The target is an aminoacyl-transfer RNA synthetase class-II family profile domain-containing protein from the Microgenomates group.

Target sequence: MIQSFFLKSIRQYFWSKKFTEVEIPYLNPSLPLEPNIYSLKTTWQHKNIDYFLPTSPEFALKNFITKNKRDCFAISHCFRDLENSNSTHTPEFLMLEWYEINKNLNDLQISVQNFVNHFLPKLKFKNIKIKETNFDNEPNFNQYFLNKIEPNLLHDCGIFITGYPAFLSPLAKPKFDEINNFSERSECEASKPEGSEYRKNLFMNRISNRFELYINGIEIANGCEENRDSNSITKSFLQEQEYRLKNQLPLHPISPNFAKMCSGIPPCSGIGVGIKRLLRIINDHGIRF

Starting minibinder sequence: MTQEEFTRENEILLKMISPRAAARIRELGKWFLNSLEYEGGDEQDIYNALMLLKALIERVARS

Folding the sequences together gives this model.
């Protein structure tokens, strides 16, 4: 399957389900500020004005939802600096992102399974739930994931991973930890690593309503039930920018209206899919599932 | 809060943090305000951006 035909098939799939395609702006004065997502900057040299390239189509899609309250999708180029080992040699990649109104995380998981099965009809799916809930910081979580989750990413099936800690996913709706039943948001300071050099878990025992989809050990999709609490989002963006200042990381201006916009949308779930990653899986075997 | 009032208050706060952090925060402010000046951002967008910068300065000053 070539990319041109794949893009056509994706559009036909979503048009048949009455989704609206949304176009996104590429030159942005500000962006949402999510952990581990760094923007590229460009300059309109004649006016000496700097702009930031989109890291996802999320803002444009959510803005469409505030006005239209309809299921929507975008196919767009996205740009991210400081991508680690899973980079494909360029900071530019092609993303499919869509949103479903009045749908929860389970509904979204079924939707992406149906979408993938449209191209891979024999692919079977399994679930892995992250059982540990008490992560002090990001390196603590990353080590757990490497040691306990990655070895179980089976090939020849789709693996949904759930139970991610909330502090790494500020745009995903948080879930209370029913075991502890605490609303402990700011009291992880006693477990700080030295020098405050790590992203800290200020939402101890809180789980994100989020999943990732892996196929053949490759992250294909990242989906969540959307966070609509503007105060929570604003605090998370400020915390991330403070972290970037302290660690000399790339900055971009926080979008002043994004958090407020999120409080004005209906309940919804959204997902980003790596188009080239999924196409490569489709082409590598067509598929012996 | 007006832009002039915001600037005065933030200059006081910027003296409470390291010169390096203050310079980077000034850069964030310049990036956004230059874009809004060209594109014609409304008064509410400007206010929201300045309040976010103030909140950031306060967090850095406390750390």
């Amino acid at each position: 399957m070539i990319q041109s035909f794949f893009l056509k098939s994706i559009r036909q799939y979503f048009w048949s389900k009455k989704f609206t395609e949304v176009e996104i702006p590429y030159l942005n004065p500000s962006l949402p500020l999510e952990p581990n997502i760094y923007s590229l900057k460009t300059t309109w040299q004649h006016k000496n004005i700097d702009y930031f390239l989109p890291t996802s189509p999320e803002f444009a899609l959510k803005n469409f939802i505030t006005k239209n309250k309809r299921d929507c999708f975008a196919i767009s180029h996205c740009f991210r600096d400081l991508e680690n080992s899973n980079s494909t040699h360029t900071p530019e990649f092609l993303m499919l992102e869509w949103y479903e109104i009045n749908k929860n995380l389970n509904d979204l998981q079924i939707s992406v399974q149906n979408f993938v099965n449209h191209f891979l009809p024999k692919l079977k799916f399994k679930n892995i739930k992250i059982k540990e809930t008490n992560f002090d910081n990001e390196p603590n979580f990353n080590q757990y994931f490497l040691n306990k989750i990655e070895p179980n990413l089976l090939h020849d099936c789709g693996i949904f991973i759930t139970g991610y800690p909330a502090f790494l996913s500020p745009l995903a709706k948080p879930k209370f930890d029913e075991i502890n039943n605490f609303s402990e948001r700011s009291e992880c300071e006693a477990s700080k690593p030295e020098g405050s050099e790590y992203r800290k878990n200020l939402f101890m025992n809180r789980i994100s309503n989020r999943f990732e989809l892996y196929i053949n050990g490759i992250e294909i999709a990242n989906g969540c039930e959307e966070n609509r609490d503007s105060n929570s989002i604003t605090k998370s963006f400020l915390q991330e920018q403070e972290y970037r200042l302290k660690n000399q990381l790339p900055l971009h201006p926080i979008s002043p209206n994004f958090a407020k916009m999120c409080s004005g949308i209906p309940p919804c779930s959204g997902i980003g899919v790596g188009i080239k990653r999924l196409l490569r899986i489709i082409n590598d075997h067509g598929i012996r599932f | 809060m007006t832009q002039e009032e915001f600037t005065r208050e933030n200059e006081i706060l910027l003296k409470m943090i390291s010169p390096r952090a203050a310079a980077r925060i000034r850069e964030l402010g310049k990036w956004f305000l230059n874009s809004l000046e060209y594109e014609g951002g409304d008064e509410q967008d400007i206010y929201n951006a300045l309040m976010l910068l103030k909140a950031l300065i306060e967090r850095v000053a406390r750390s």

Every structure here, and every gain, loss or preservation of binding, is computed rather than measured.

## Round 1: positions 32, 48 and 56

The binder's phenylalanine 32 changes to tryptophan, asparagine 48 to tyrosine and leucine 56 to lysine. Phe32 rests against target Pro29, Ser30, Pro253 and Pro256, Asn48 meets Pro256 and hydrogen-bonds to Asn257, and Leu56 lies against Gln241, Glu242 and Leu245.

The modelled interface deteriorates sharply, so the starting design remains the parent sequence, the best so far. No reliable bound structure emerges. Larger rings or a partly buried charge could be responsible.

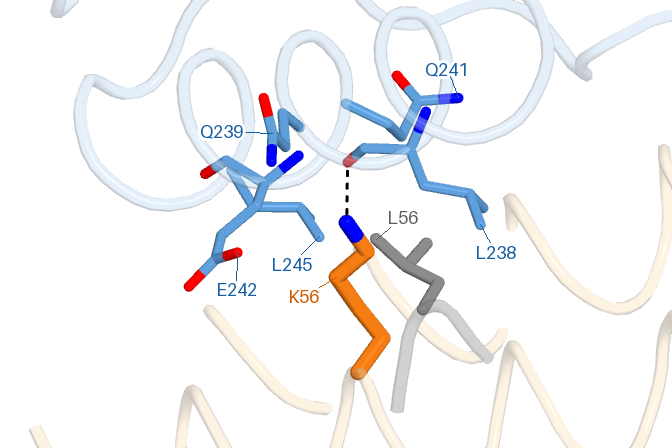
Leucine 56 to lysine near target Gln241, Glu242 and Leu245, with the old side chain gray, the new one orange and target residues blue. Dashes in these pictures mark polar contacts in a single prediction; the text follows the consensus of the predictions, so the two can differ.

## Round 2: positions 28, 34 and 39

Leucine 28 and asparagine 34 each become glutamine, and glutamate 39 becomes aspartate. Leu28 contacts target Gln241, Leu251, His252 and Pro253, Asn34 grazes Asn48 and Ile49, and Glu39 hydrogen-bonds to Tyr51.

Predicted binding is improved, and all three substitutions enter the parent sequence. Gln28 hydrogen-bonds to target Gln241 and the backbone of Ile254, and also leans on Ile254. Gln34 reaches target Ile49, while Asp39 has no lasting partner. An amide satisfying polar groups that leucine cannot is a plausible explanation, though it is not tested alone.

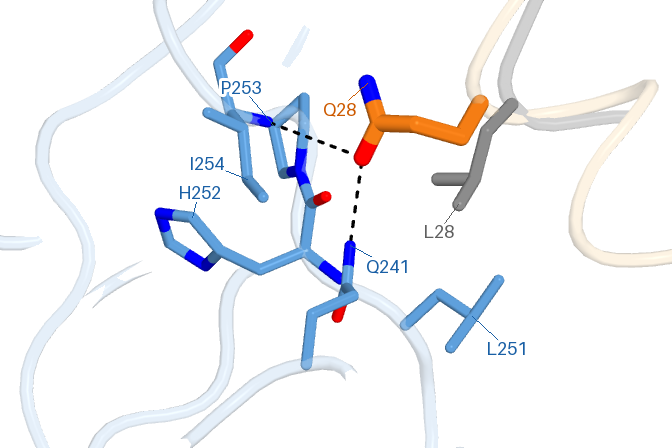
Leucine 28 to glutamine beside target Gln241, Pro253 and Ile254.

## Round 3: positions 28 and 56

Glutamine 28, bridging target Gln241 and Ile254, changes to arginine. Leucine 56, against target Gln241, Glu242 and Leu245, changes to isoleucine.

The pair is computed to be strongly unfavorable and is discarded. The binder finds no dependable placement. Arginine may be too long for the site, or isoleucine's branching may fit this helical position poorly.

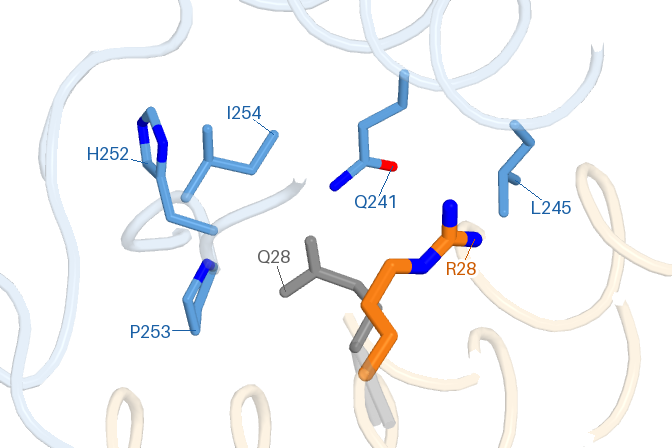
Glutamine 28 to arginine near target Gln241 and Ile254.

## Round 4: positions 21 and 24

In the binder's second helix, alanine 21 changes to asparagine and arginine 24 to valine. Ala21 brushes target Leu245, while Arg24 lies along Leu245 and Leu251 and hydrogen-bonds to the Leu249 backbone.

The modelled interface improves, and both substitutions carry forward. Val24 keeps the leucine contacts without the hydrogen bond, and Asn21 still only brushes target Leu245. These contacts do not explain the gain.

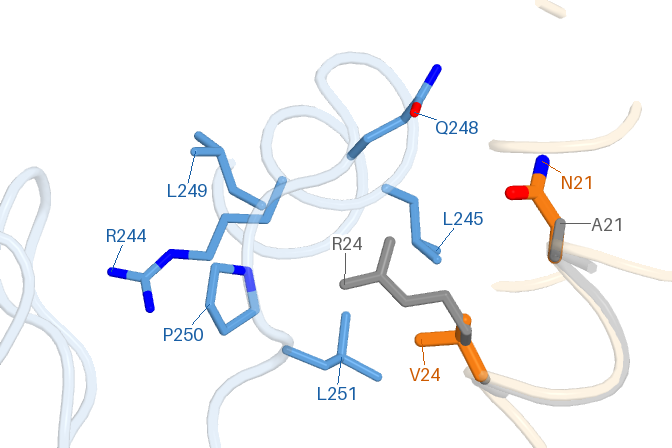
Arginine 24 to valine and alanine 21 to asparagine near target Leu245, Leu249 and Leu251.

## Round 5: positions 7, 24 and 40

Threonine 7 and glycine 40, neither in steady contact with the target, each become glutamate. Valine 24, against target Leu245 and Leu251, returns to arginine.

Predicted binding is improved, making this the parent sequence. Arg24 recovers its bond to the target's Leu249 backbone, and Asn21 settles against Leu245. Neither glutamate engages the target. The restored bond may help, but since the previous round improved while losing it, nonpolar contact with the leucines seems the more consistent feature.

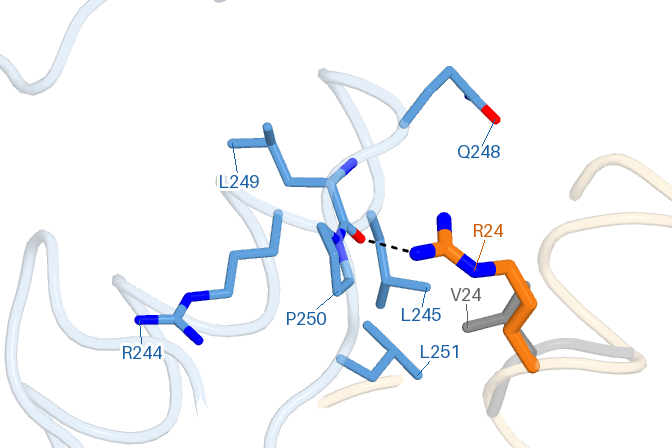
Valine 24 to arginine beside target Leu245, Leu249 and Leu251.

## Round 6: positions 28 and 38

Glutamine 28, bonded to target Gln241 and Ile254, returns to leucine. Tyrosine 38, resting on target Pro29, changes to phenylalanine.

Predicted binding is greatly reduced, and the parent stands. Leu28 touches target Gln241 and Leu251 but forms no hydrogen bonds, whereas Phe38 retains Pro29. The lost bonds are the likelier cause, in agreement with round 2.

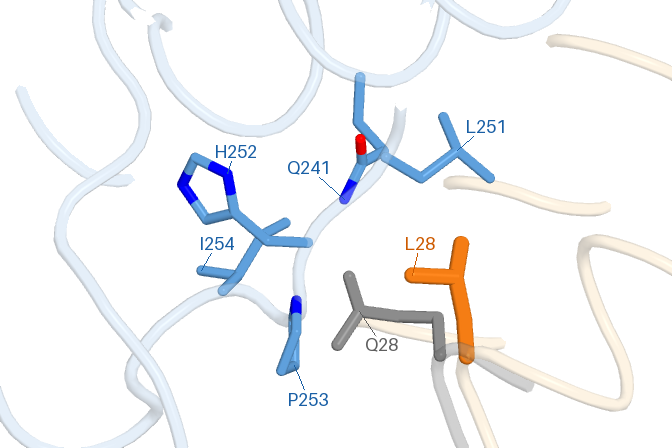
Glutamine 28 to leucine near target Gln241, Leu251 and Ile254.

## Round 7: positions 17 and 48

Isoleucine 17, in a binder loop, changes to valine, and asparagine 48, in the third helix, to glutamate. Neither has a steady target partner in the parent.

Predicted binding is essentially unchanged, and the parent is retained. Val17 stays clear, and Glu48 only skims target Lys260, probably too loosely for their opposite charges to matter.

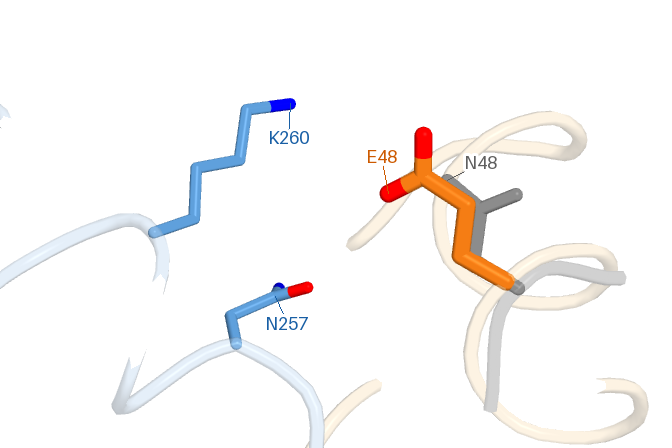
Asparagine 48 to glutamate near target Asn257 and Lys260.

## Round 8: positions 27 and 38

Glutamate 27 changes to aspartate and tyrosine 38 to glutamine. Glu27 forms a salt bridge with target Lys41, close to the like-charged Asp50, and Tyr38 covers Pro29.

The modelled interface deteriorates markedly, so neither is kept. Asp27 loses the salt bridge, presumably because it is too short. Gln38 merely grazes target Pro29 and Tyr51, lacking the flat ring that suits proline. Either loss could matter.

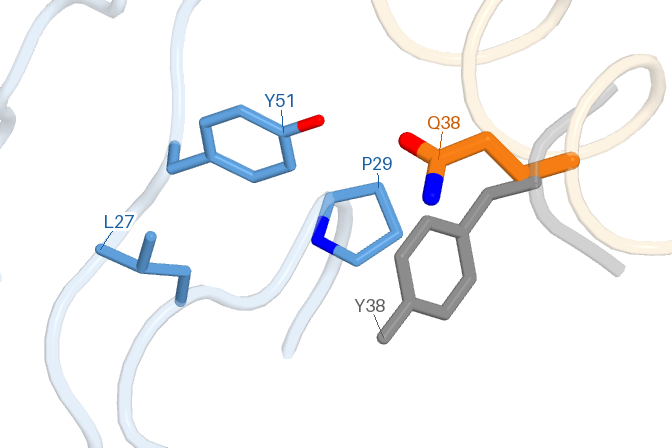
Tyrosine 38 to glutamine near target Pro29 and Tyr51.

## Round 9: positions 32 and 35

Phenylalanine 32 changes to tyrosine and serine 35 to isoleucine. Phe32 now sits against target Ile254 and Pro256, while Ser35 touches Pro29 and Pro256 and hydrogen-bonds to Ser30.

This combination is computed to be highly unfavorable and is dropped. Tyr32 shifts to target Pro253 and bonds to the Ile254 backbone, while Ile35 keeps only Pro29. Binder Gln28, Leu36 and Tyr38 also lose contacts, suggesting that the added bulk unsettles the helix's fit.

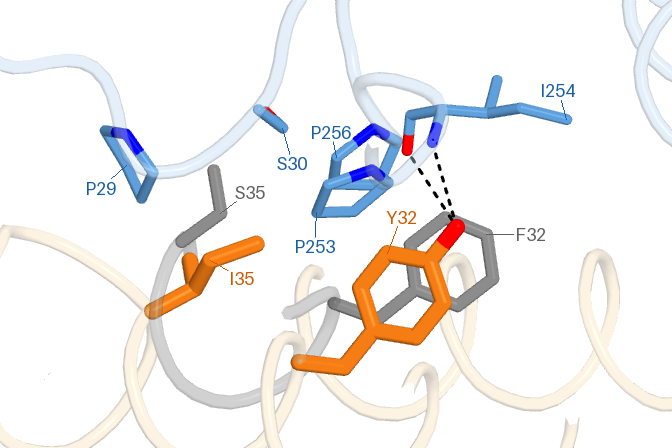
Phenylalanine 32 to tyrosine and serine 35 to isoleucine among target Pro29, Ser30, Ile254 and Pro256.

## Round 10: positions 8, 32 and 35

Arginine 8, away from the interface, changes to glutamate. Phenylalanine 32, on target Ile254 and Pro256, becomes methionine, and serine 35, beside Pro29, Ser30 and Pro256, becomes threonine.

The modelled interface holds about level, and the parent stays. Met32 preserves both nonpolar contacts, Thr35 keeps target Pro256 and the Ser30 bond, and Glu8 remains unengaged. A flexible nonpolar chain and a small hydroxyl-bearing one apparently reproduce the parent's chemistry.

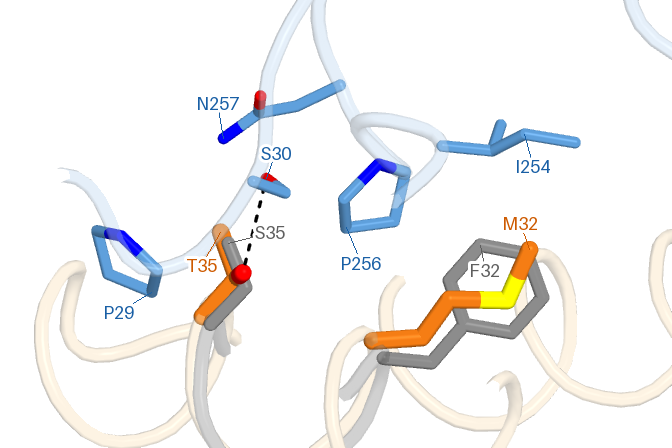
Serine 35 to threonine and phenylalanine 32 to methionine near target Ser30, Ile254 and Pro256.

## Round 11: positions 20, 21 and 45

Arginine 20 changes to asparagine, asparagine 21 to methionine and aspartate 45 to threonine. Arg20 and Asp45 lightly touch target Gln248 and Asn257, respectively, and Asn21 rests on Leu245.

Predicted binding is reduced, and the substitutions are set aside. Asn20 loses contact, Met21 keeps target Leu245, and Thr45 meets Pro256 and bonds to Asn257. Elsewhere, binder Ser35 loses its Ser30 bond and Leu36 leaves Pro256, which may outweigh the new contacts.

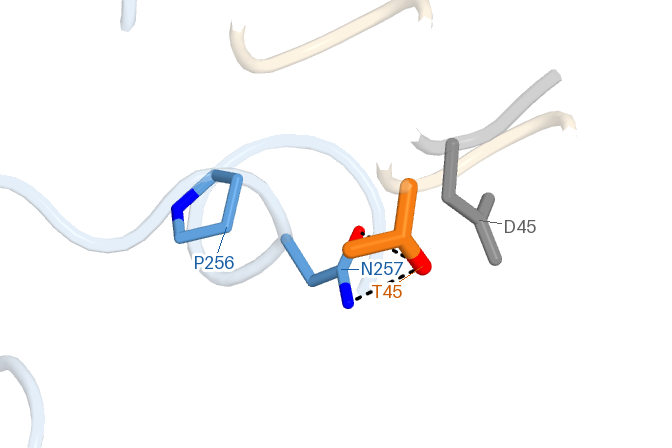
Aspartate 45 to threonine beside target Pro256 and Asn257.

## Round 12: positions 21, 28 and 34

Asparagine 21 changes to alanine, glutamine 28 to methionine and glutamine 34 to asparagine. Asn21 contacts target Leu245, Gln28 bonds to Gln241 and Ile254, and Gln34 skims Asn48, Ile49 and Asp50.

Predicted binding falls steeply, leaving the parent in place. Ala21 and Asn34 make only faint contact. Met28 touches target Gln241 and Pro253 without hydrogen bonds, and binder Trp31 slips off Leu251 and His252. Methionine resembles glutamine in size, so the missing amide is again a likely contributor.

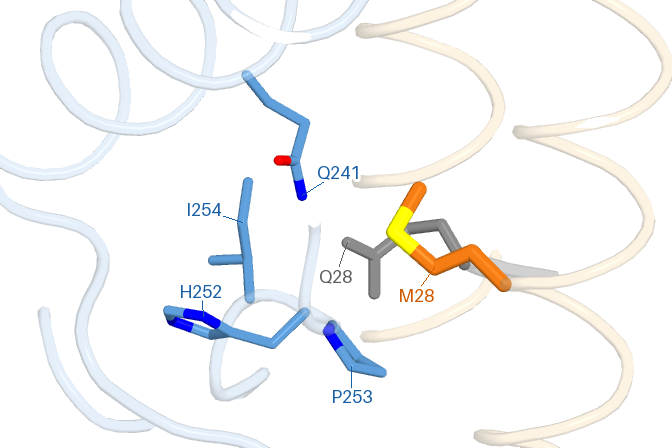
Glutamine 28 to methionine near target Gln241, Pro253 and Ile254.

## Round 13: positions 20, 52 and 56

Arginine 20 changes to isoleucine, leucine 52 to valine and leucine 56 to tyrosine. Arg20 grazes target Gln248, Leu52 contacts Leu238, and Leu56 lies against Gln241, Glu242 and Leu245.

The modelled interface deteriorates severely, and the variant is rejected. No trustworthy complex forms, as with both earlier replacements of Leu56. That suggests a need for leucine's shape, although other substitutions accompany every case.

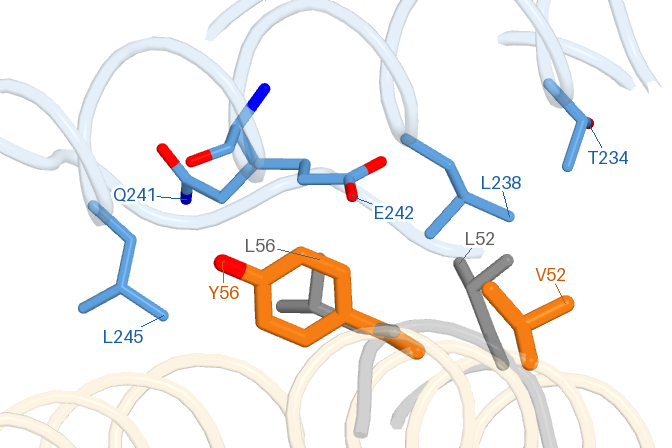
Leucine 56 to tyrosine and leucine 52 to valine near target Leu238, Glu242 and Leu245.

## Round 14: positions 21, 35 and 38

Asparagine 21, on target Leu245, changes to tryptophan. Serine 35, bonded to target Ser30, becomes valine, and tyrosine 38, on Pro29, becomes glycine.

The set is computed to be very unfavorable and is not adopted. Its bound position is uncertain. Valine lacks a hydroxyl, glycine removes the ring and tends to weaken helices, and tryptophan may crowd the site.

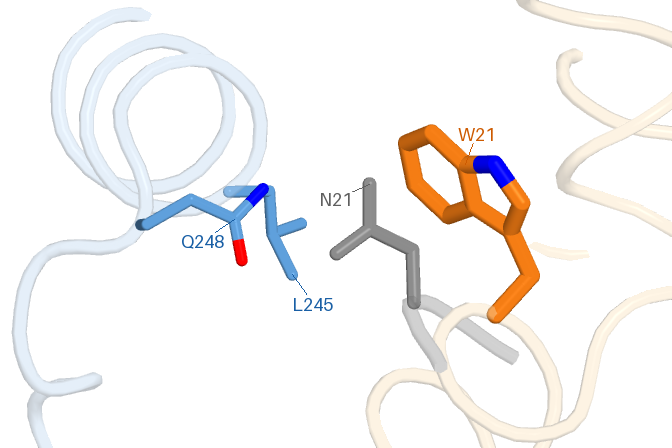
Asparagine 21 to tryptophan near target Leu245 and Gln248, with the variant laid onto the parent's pose.

## What the predictions favor

The best design comes from round 5, with far better predicted binding than the start and a confidently modelled interface. It differs at Glu7, Asn21, Gln28, Gln34, Asp39 and Glu40.

Final sequence: MTQEEFERENEILLKMISPRNAARIREQGKWFLQSLEYDEGDEQDIYNALMLLKALIERVARS

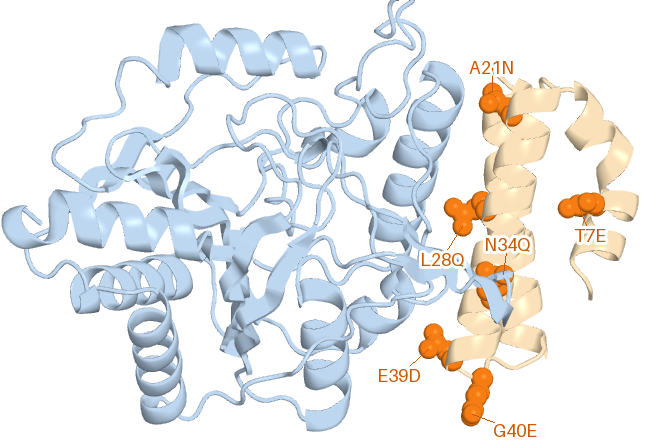
The final complex, with the target pale blue, the binder pale orange and side chains that differ from the start as orange spheres.

On the binder's second helix, the predictions most clearly favor glutamine at 28, bonding to target Gln241 and the Ile254 backbone. They also favor phenylalanine or methionine at 32 against Ile254 and Pro256, serine or threonine at 35 for Ser30, a ring at 38 over Pro29, and glutamate at 27 to reach Lys41. Arginine or valine at 24 can cover target Leu245 and Leu251. Binder Trp31, never varied, bonds to target Asp50 and contacts Phe52 and Leu251 through Pro253.

On the third helix, the predictions favor keeping Leu52 against target Leu238 and Leu56 against Gln241, Glu242 and Leu245, with the unvaried Arg59 pairing with Glu242.

Avoid nonpolar residues or arginine at 28, larger rings at 32, losing the hydroxyl at 35 and replacing Leu56. Each warning is an inference, since no substitution is tested alone.